The target is pyridoxamine 5'-phosphate oxidase from Bacteria candidate phyla.

Target sequence: MERNQLKRTILQFIQSHTLGVVATASADGRPEAAMVEFGETDDLEIIFDTFDASRKFQNLQNNDKVAFVIGGWESDITVQYEGLATIPEGEDLDRCKEYFFKKNPHAKKWETRPGIVFVKVAPTWIRYSDLGKDPWDVHELDFPLAT

Starting binder: GRERLTDPELLAAYRDVAAQVERILAANPEADDEPFRPLREAAAILRRILAEGEFSDEDVDDMRNFYFVGFDPFGDDPALARAAFRLFVLLERR

Folding the sequences together gives this model.
Amino acid sequence: MERNQLKRTILQFIQSHTLGVVATASADGRPEAAMVEFGETDDLEIIFDTFDASRKFQNLQNNDKVAFVIGGWESDITVQYEGLATIPEGEDLDRCKEYFFKKNPHAKKWETRPGIVFVKVAPTWIRYSDLGKDPWDVHELDFPLAT
Amino acid sequence: GRERLTDPELLAAYRDVAAQVERILAANPEADDEPFRPLREAAAILRRILAEGEFSDEDVDDMRNFYFVGFDPFGDDPALARAAFRLFVLLERR
Repeated sequence: MERNQLKRTILQFIQSHTLGVVATASADGRPEAAMVEFGETDDLEIIFDTFDASRKFQNLQNNDKVAFVIGGWESDITVQYEGLATIPEGEDLDRCKEYFFKKNPHAKKWETRPGIVFVKVAPTWIRYSDLGKDPWDVHELDFPLAT
Repeated sequence: GRERLTDPELLAAYRDVAAQVERILAANPEADDEPFRPLREAAAILRRILAEGEFSDEDVDDMRNFYFVGFDPFGDDPALARAAFRLFVLLERR
């Protein structure tokens, strides 16, 4: 599958989902996985909210490495996703909120609650797997750093 | 619009989350800061739902926000985590 077509296929798949499993780790590598509501940008960045007192947010203060799994329970399609987290600010935060609330309008009620933070994840690697096909349809994208 | 709380599984799930939230608040009676404010809000909403025997779409939205965000600081409490997950699943399937 051509790279741009694969990006569109992945984007369409994750756009059809509101829930994913996020994995974070402490500074010393103790993992945590949790189900989160998420939004996405057209560049396959993932946005989620959390509470600044949460364990996942504490992990991200010392370890910016994140993984996601989206799909796989209700169909033969799964997206595995690795990326790096940042905390958006200013206009970048406003843009991230627009993407997040587009998919999660109920969360808008909590937008201004003290302690709410938004996390943006930039992808480094994504695998798209459709195990309903024979042979299995498995594709990977790498997102190298800018040169 | 409100829904009657007639499903015994859903009723038990609401009761369990309420019990766990109240237990945590009772163990921290003087805590009135973040993160305990969302717990007190959840307790009030859950008490009303259980007393009235009904819940609204807004109540479901509130339970989602508590599950995904408001209860996060208490993620090390396994009884709350289990109760909250069960309620979330049942509300998603209704």

All structures and binding effects described here are computed, and however plausible they look, none has been measured.

## M63H

What does histidine do at position 63? The binder's M63, in helix 3, has no consistent contact with the target. The M63H mutant ranks about level with the starting design, which remains the running best. H63 finds no steady partner either, which probably explains why the edit matters so little.

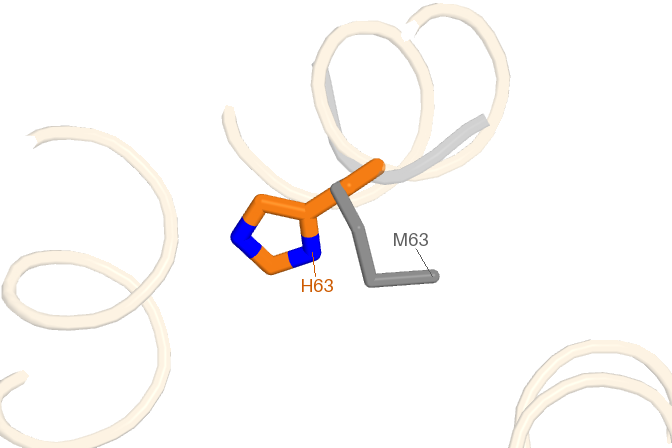
Close-up of M63H, with the old side chain gray and the new one orange; target residues, blue in these views, are too distant to be drawn here. In every panel, a dashed line is a polar contact in that particular model; only those that persist from model to model count as bonds in the text.

## N65L + D72L

What happens when two polar residues in helix 3 become leucines? The binder's N65 hydrogen-bonds to the backbone of target H106 and rests against W110. Its D72 hydrogen-bonds to target T50, touches S54 and forms a salt bridge with K56.

N65L + D72L is predicted to destabilize the complex severely, and no reliable binding pose emerges. Leucine side chains can make neither hydrogen bonds nor salt bridges, a likely cause, though the two edits cannot be judged separately.

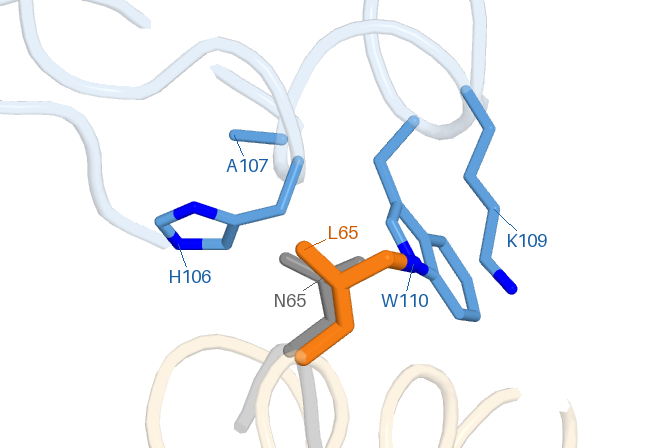
N65L with target residues H106, A107, K109 and W110.

## F66V + V69F

Can a phenylalanine and a valine trade places? The binder's F66 lies against target W110, while V69 nestles among T50, F51, W110 and I116.

F66V + V69F underperforms in silico. V66 still touches W110, but F69 trades target F51 for D49. Elsewhere, binder P38, R64 and N65 gain contacts, while D72 loses target S54 and P73 loses A53. The larger ring may be nudging the binder out of position, although F66V could contribute too.

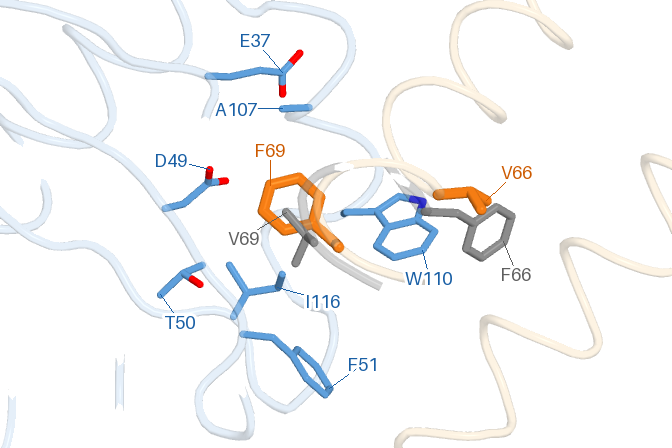
V69F and F66V with target residues E37, D49, T50, F51, A107, W110 and I116.

## D62W

How does tryptophan fare in place of an aspartate? The binder's D62, in helix 3, forms a salt bridge with target K109. D62W brings a large predicted loss, and the mutant cannot be placed on the target with confidence. The edit probably costs a useful charge pair while adding bulk that is hard to accommodate.

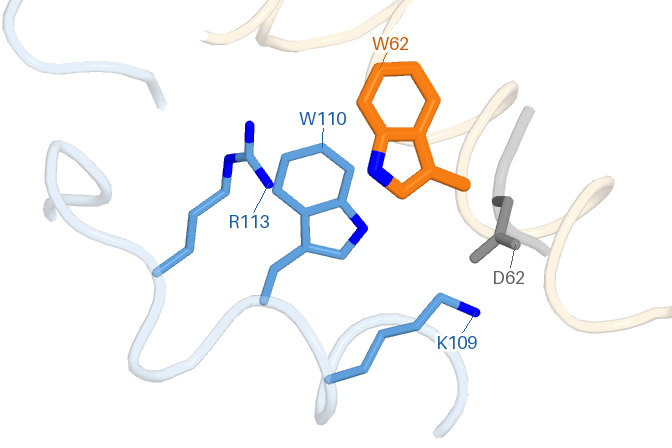
D62W with target residues K109, W110 and R113.

## G75D

What does a negative charge do in the loop after helix 3? The binder's G75 makes no steady target contact, though its neighbor D76 pairs with target R55.

G75D outperforms the starting design in silico and becomes the running best. D75 takes over the salt bridge to R55, and D76 lets go. Position 75 may offer a better approach to the arginine, enough to offset sitting near the like-charged target E32.

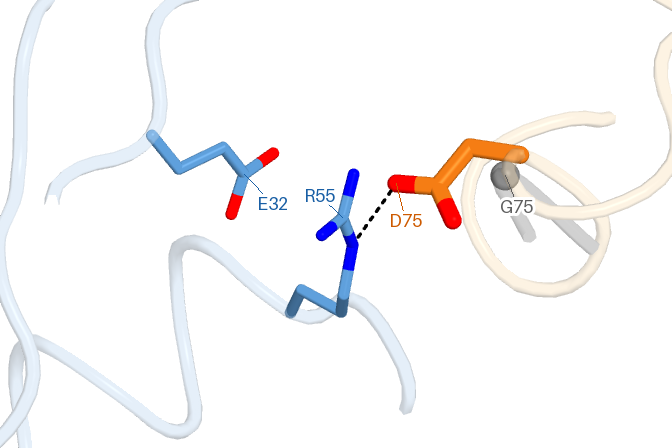
G75D with target residues E32 and R55.

## E34I + F88L

What comes of placing aliphatic side chains in helices 2 and 4? In the running best, binder E34 lies against target P114 and G115, and binder F88 just grazes L19.

E34I + F88L ranks far lower. I34 contacts target F51 instead, L88 has no steady partner, and binder R64 loses a hydrogen bond to target H106. These modest shifts do not clearly explain so large a drop.

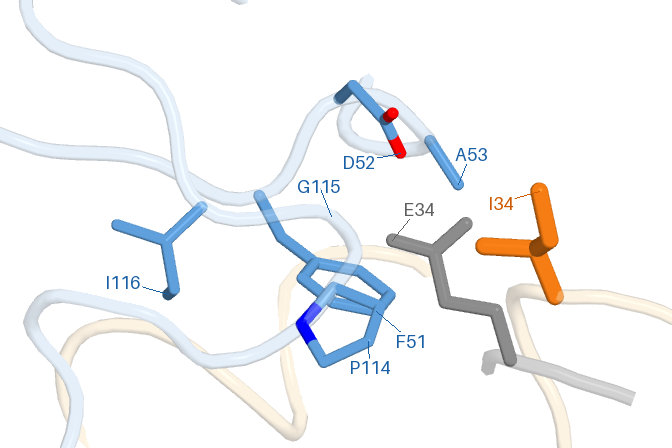
E34I with target residues F51, D52, A53, P114, G115 and I116.

## E58D

Does the length of the acid at position 58 matter? The binder's E58, in helix 3, forms a salt bridge with target K109. E58D leaves the ranking essentially unchanged and is not carried forward. D58 keeps the bridge, presumably because the flexible lysine can reach either acid.

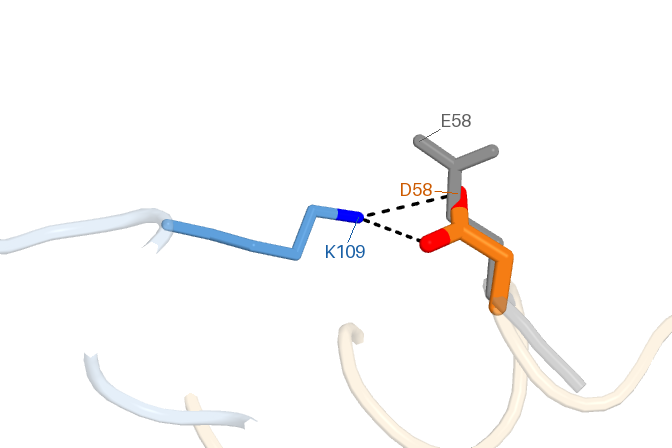
E58D with target residue K109.

## N65Y + V69F

How do two aromatic rings fare in the middle of helix 3? Binder N65 hydrogen-bonds to the target's H106 backbone and touches H106 and W110. Binder V69 sits against T50, F51 and W110.

The predicted loss for N65Y + V69F is large, with no dependable pose. These positions are one helical turn apart, so both rings may be crowding the surface around target W110. The asparagine's hydrogen bond is probably sacrificed as well.

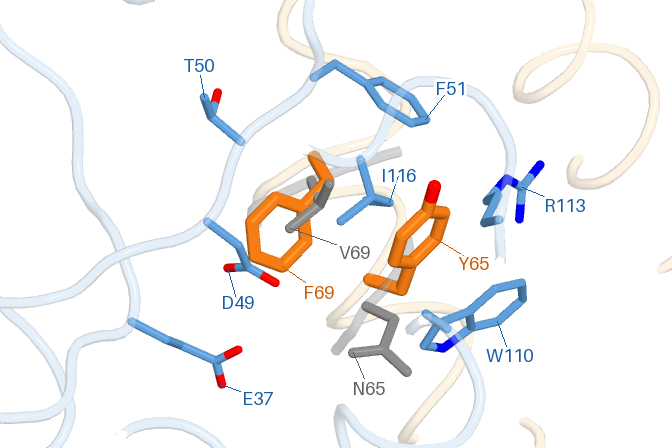
V69F and N65Y with target residues E37, D49, T50, F51, W110, R113 and I116.

## E58K + G70A

What follows from reversing a charge and adding a methyl group? Binder E58 pairs with target K109, while binder G70, also in helix 3, lightly brushes F51 and W110.

E58K + G70A underperforms badly in silico, and its placement on the target is uncertain. A lysine facing K109 would turn attraction into repulsion. Alanine might also crowd the target's aromatic rings, so either edit could be responsible.

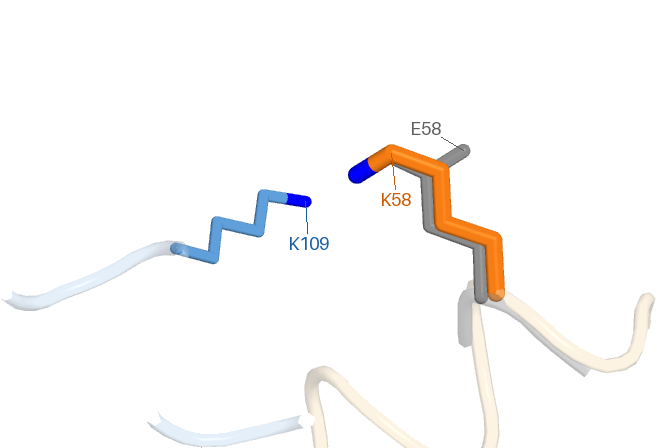
E58K with target residue K109, the mutant overlaid on the earlier design's pose.

## V69I + D72N

How does the interface respond to two conservative edits? Binder V69 contacts target T50, F51 and W110. Binder D72 hydrogen-bonds to T50, touches S54 and pairs with K56.

V69I + D72N ranks worse than the running best. I69 keeps the valine's partners and adds target D49. N72 holds on to T50 and S54 but lacks the salt bridge to K56. The missing charge is a plausible cause, though isoleucine's extra bulk cannot be ruled out.

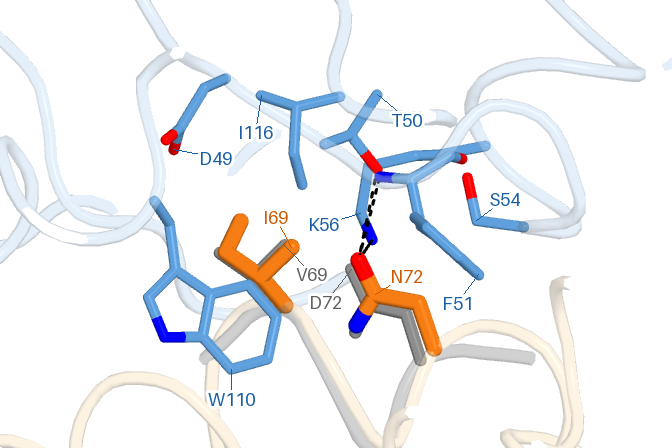
V69I and D72N with target residues D49, T50, F51, S54, K56, W110 and I116.

## E41K + E58N

What happens when one glutamate turns positive and another neutral? Binder E41, in helix 2, forms a salt bridge with target R113, as binder E58 does with K109.

E41K + E58N is predicted to destabilize the complex substantially. K41 now sits near the like-charged R113, and N58 only skims K109. Both bridges are gone, which suggests that this positive stretch of the target favors acidic partners.

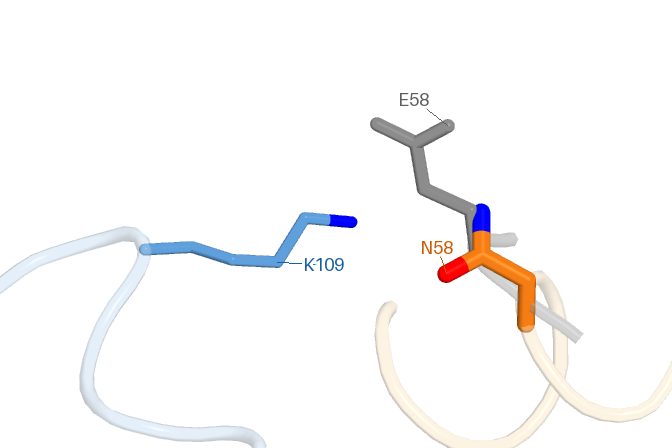
E58N with target residue K109.

## A31E + F66P

What do a glutamate in a loop and a proline in helix 3 do together? Binder A31 has no regular target contact, whereas binder F66 leans on target W110.

A31E + F66P ranks far worse and yields no trustworthy pose. Proline lacks the backbone NH that a helix uses for hydrogen bonding, so it may distort the main binding helix. That makes F66P the likelier cause, though it is not tested alone.

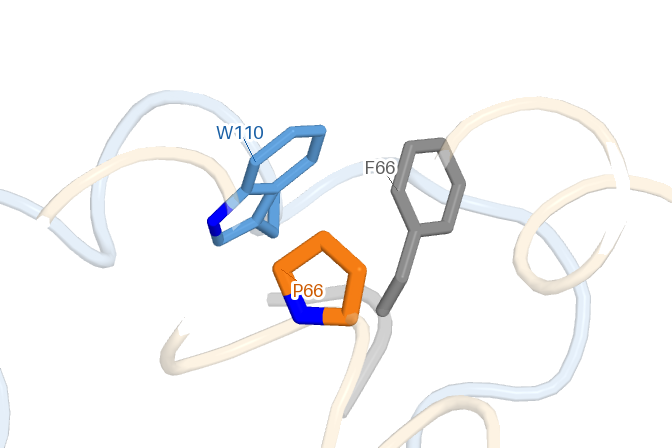
F66P with target residue W110.

## R64N + N65W

Can neighboring positions take a smaller and a larger side chain? Binder R64 lies against target E37 and H106, forming a salt bridge with the first and a hydrogen bond with the second. Binder N65 bonds to the H106 backbone and touches W110.

The result for R64N + N65W is a steep predicted loss. N64 makes no steady contact, and W65 meets target W110 and I116 without the backbone hydrogen bond. Binder D62 gains contact with W110 while V69 loses it. The new packing apparently cannot replace the polar links.

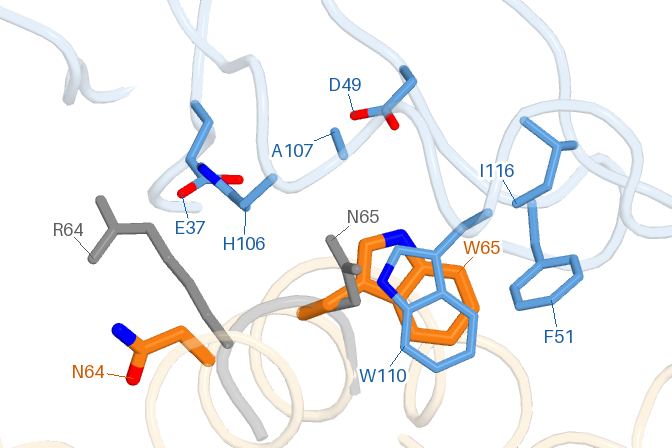
N65W and R64N with target residues E37, D49, F51, H106, A107, W110 and I116.

## F88Y

Does a hydroxyl group matter at the edge of the interface? The binder's F88, in helix 4, makes only glancing contact with target L19. F88Y ranks about the same, so the running best stands. Y88 grazes L19 just as lightly, and the hydroxyl appears to find no partner.

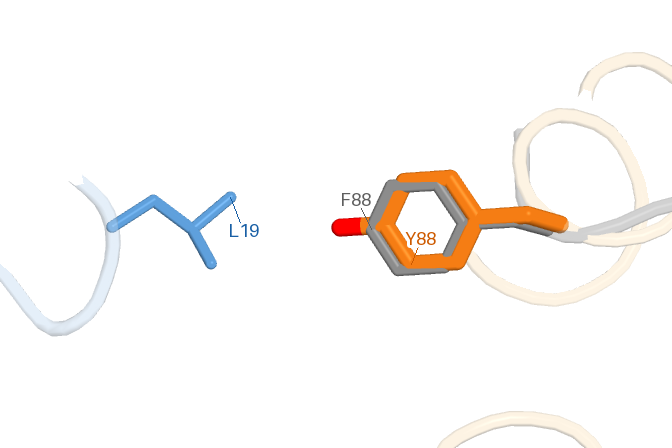
F88Y with target residue L19.

## V69A

What does a smaller side chain do at position 69? Binder V69 fits against target T50, F51 and W110.

V69A ranks lower. A69 reaches only W110, while binder P38 picks up contact with W110 and D75 settles against R55. Those adjustments do not seem to compensate for the packing lost at T50 and F51.

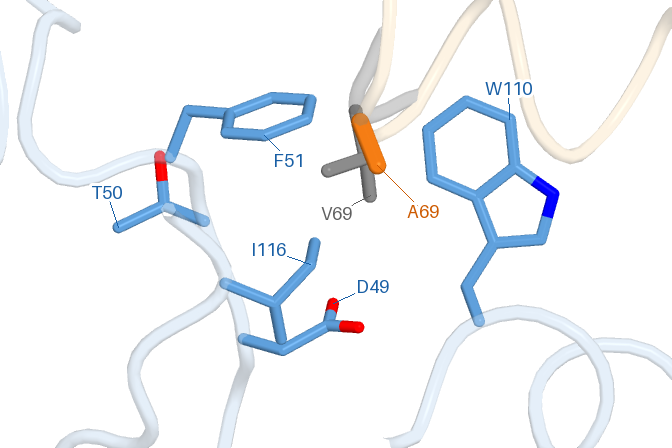
V69A with target residues D49, T50, F51, W110 and I116.

## P38V + E58D

What happens when a valine in helix 2 accompanies the shorter acid at 58? Binder P38 touches target F51, and binder E58 pairs with K109.

P38V + E58D gives a predicted gain and becomes the running best, with G75D retained. V38 contacts target F51, W110 and R113, while D58 keeps its bridge. Binder E34 also gains packing against F51 and a salt bridge with R113. Since E58D alone makes little difference, P38V probably drives the gain, its branched side chain covering more of the aromatic patch.

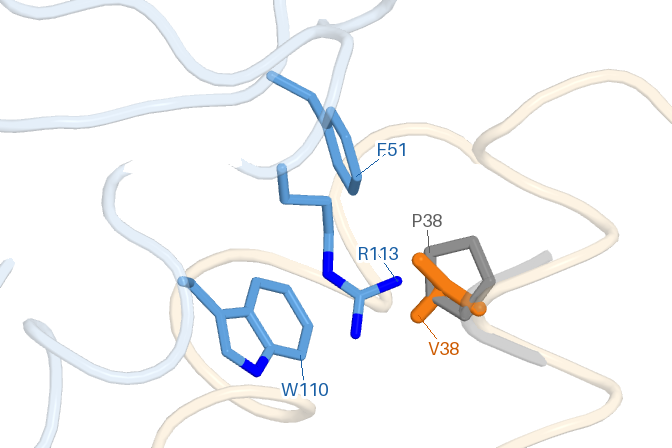
P38V with target residues F51, W110 and R113.

## D33S + V69A

How does alanine at 69 fare alongside a loop edit, now that V38 is present? Binder D33 has no steady target partner, and V69 still contacts target T50, F51 and W110.

D33S + V69A underperforms the running best in silico. S33 makes no lasting contact either, and A69 again keeps only W110. The reduced packing at 69 is the more likely explanation.

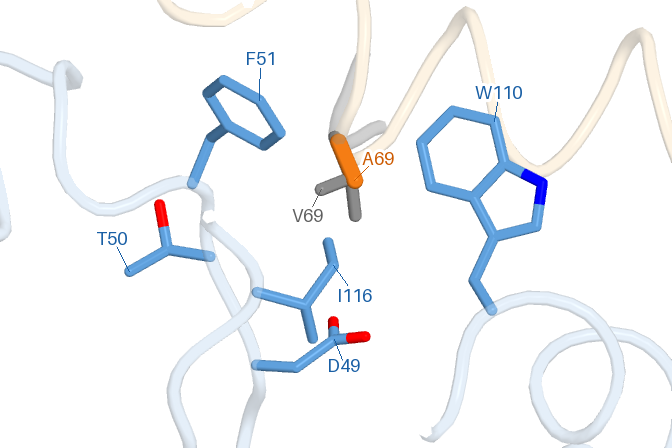
V69A with target residues D49, T50, F51, W110 and I116.

## V69A with D33 unchanged

What does V69A do alone in this running best? The binder's valine again starts out against target T50, F51 and W110.

The mutant ranks worse, with A69 touching only W110. The predicted loss therefore does not require D33S, and V38 does not appear to make up for a smaller side chain at 69.

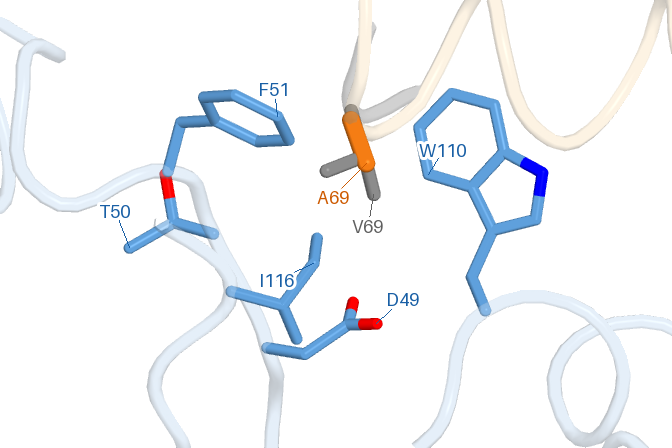
V69A on its own, with target residues D49, T50, F51, W110 and I116.

## What this target wants from a binder

The best design overall carries P38V + E58D + G75D. It ranks far higher than the starting design, and its interface is predicted with confidence.

Final binder: GRERLTDPELLAAYRDVAAQVERILAANPEADDEPFRVLREAAAILRRILAEGEFSDDDVDDMRNFYFVGFDPFDDDPALARAAFRLFVLLERR

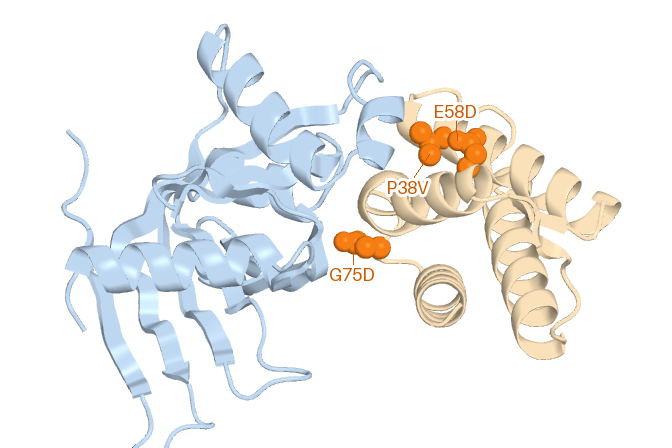
The whole final complex, with the target pale blue, the binder pale orange and the side chains that differ from the start as orange spheres.

The predictions favor medium-sized hydrophobic side chains against target F51 and W110, supplied by binder V38 and V69. Alanine at 69 appears too small, and the larger replacements, tried only with other edits, also rank lower. Binder F66 adds packing on W110, P73 lies against F51 and A53, and F68, never edited, covers L19, M35, V36 and E37.

Around that core, the predictions favor acids facing the target's positive charges: binder E34 and E41 for R113, either acid at 58 along with D62 for K109, D72 for K56, and D75 for R55. Binder R64 supplies the opposite charge for target E37, and N65 provides a compact hydrogen-bonding partner for the H106 backbone.

The modelled results argue against neutralizing or reversing the charges at binder positions 41, 58, 62, 64 and 72, putting bulky rings at 62, 65 or 69, and introducing proline into helix 3, although most of that evidence comes from paired edits. Positions 63 and 88 contribute little contact and are predicted to tolerate histidine and tyrosine, respectively.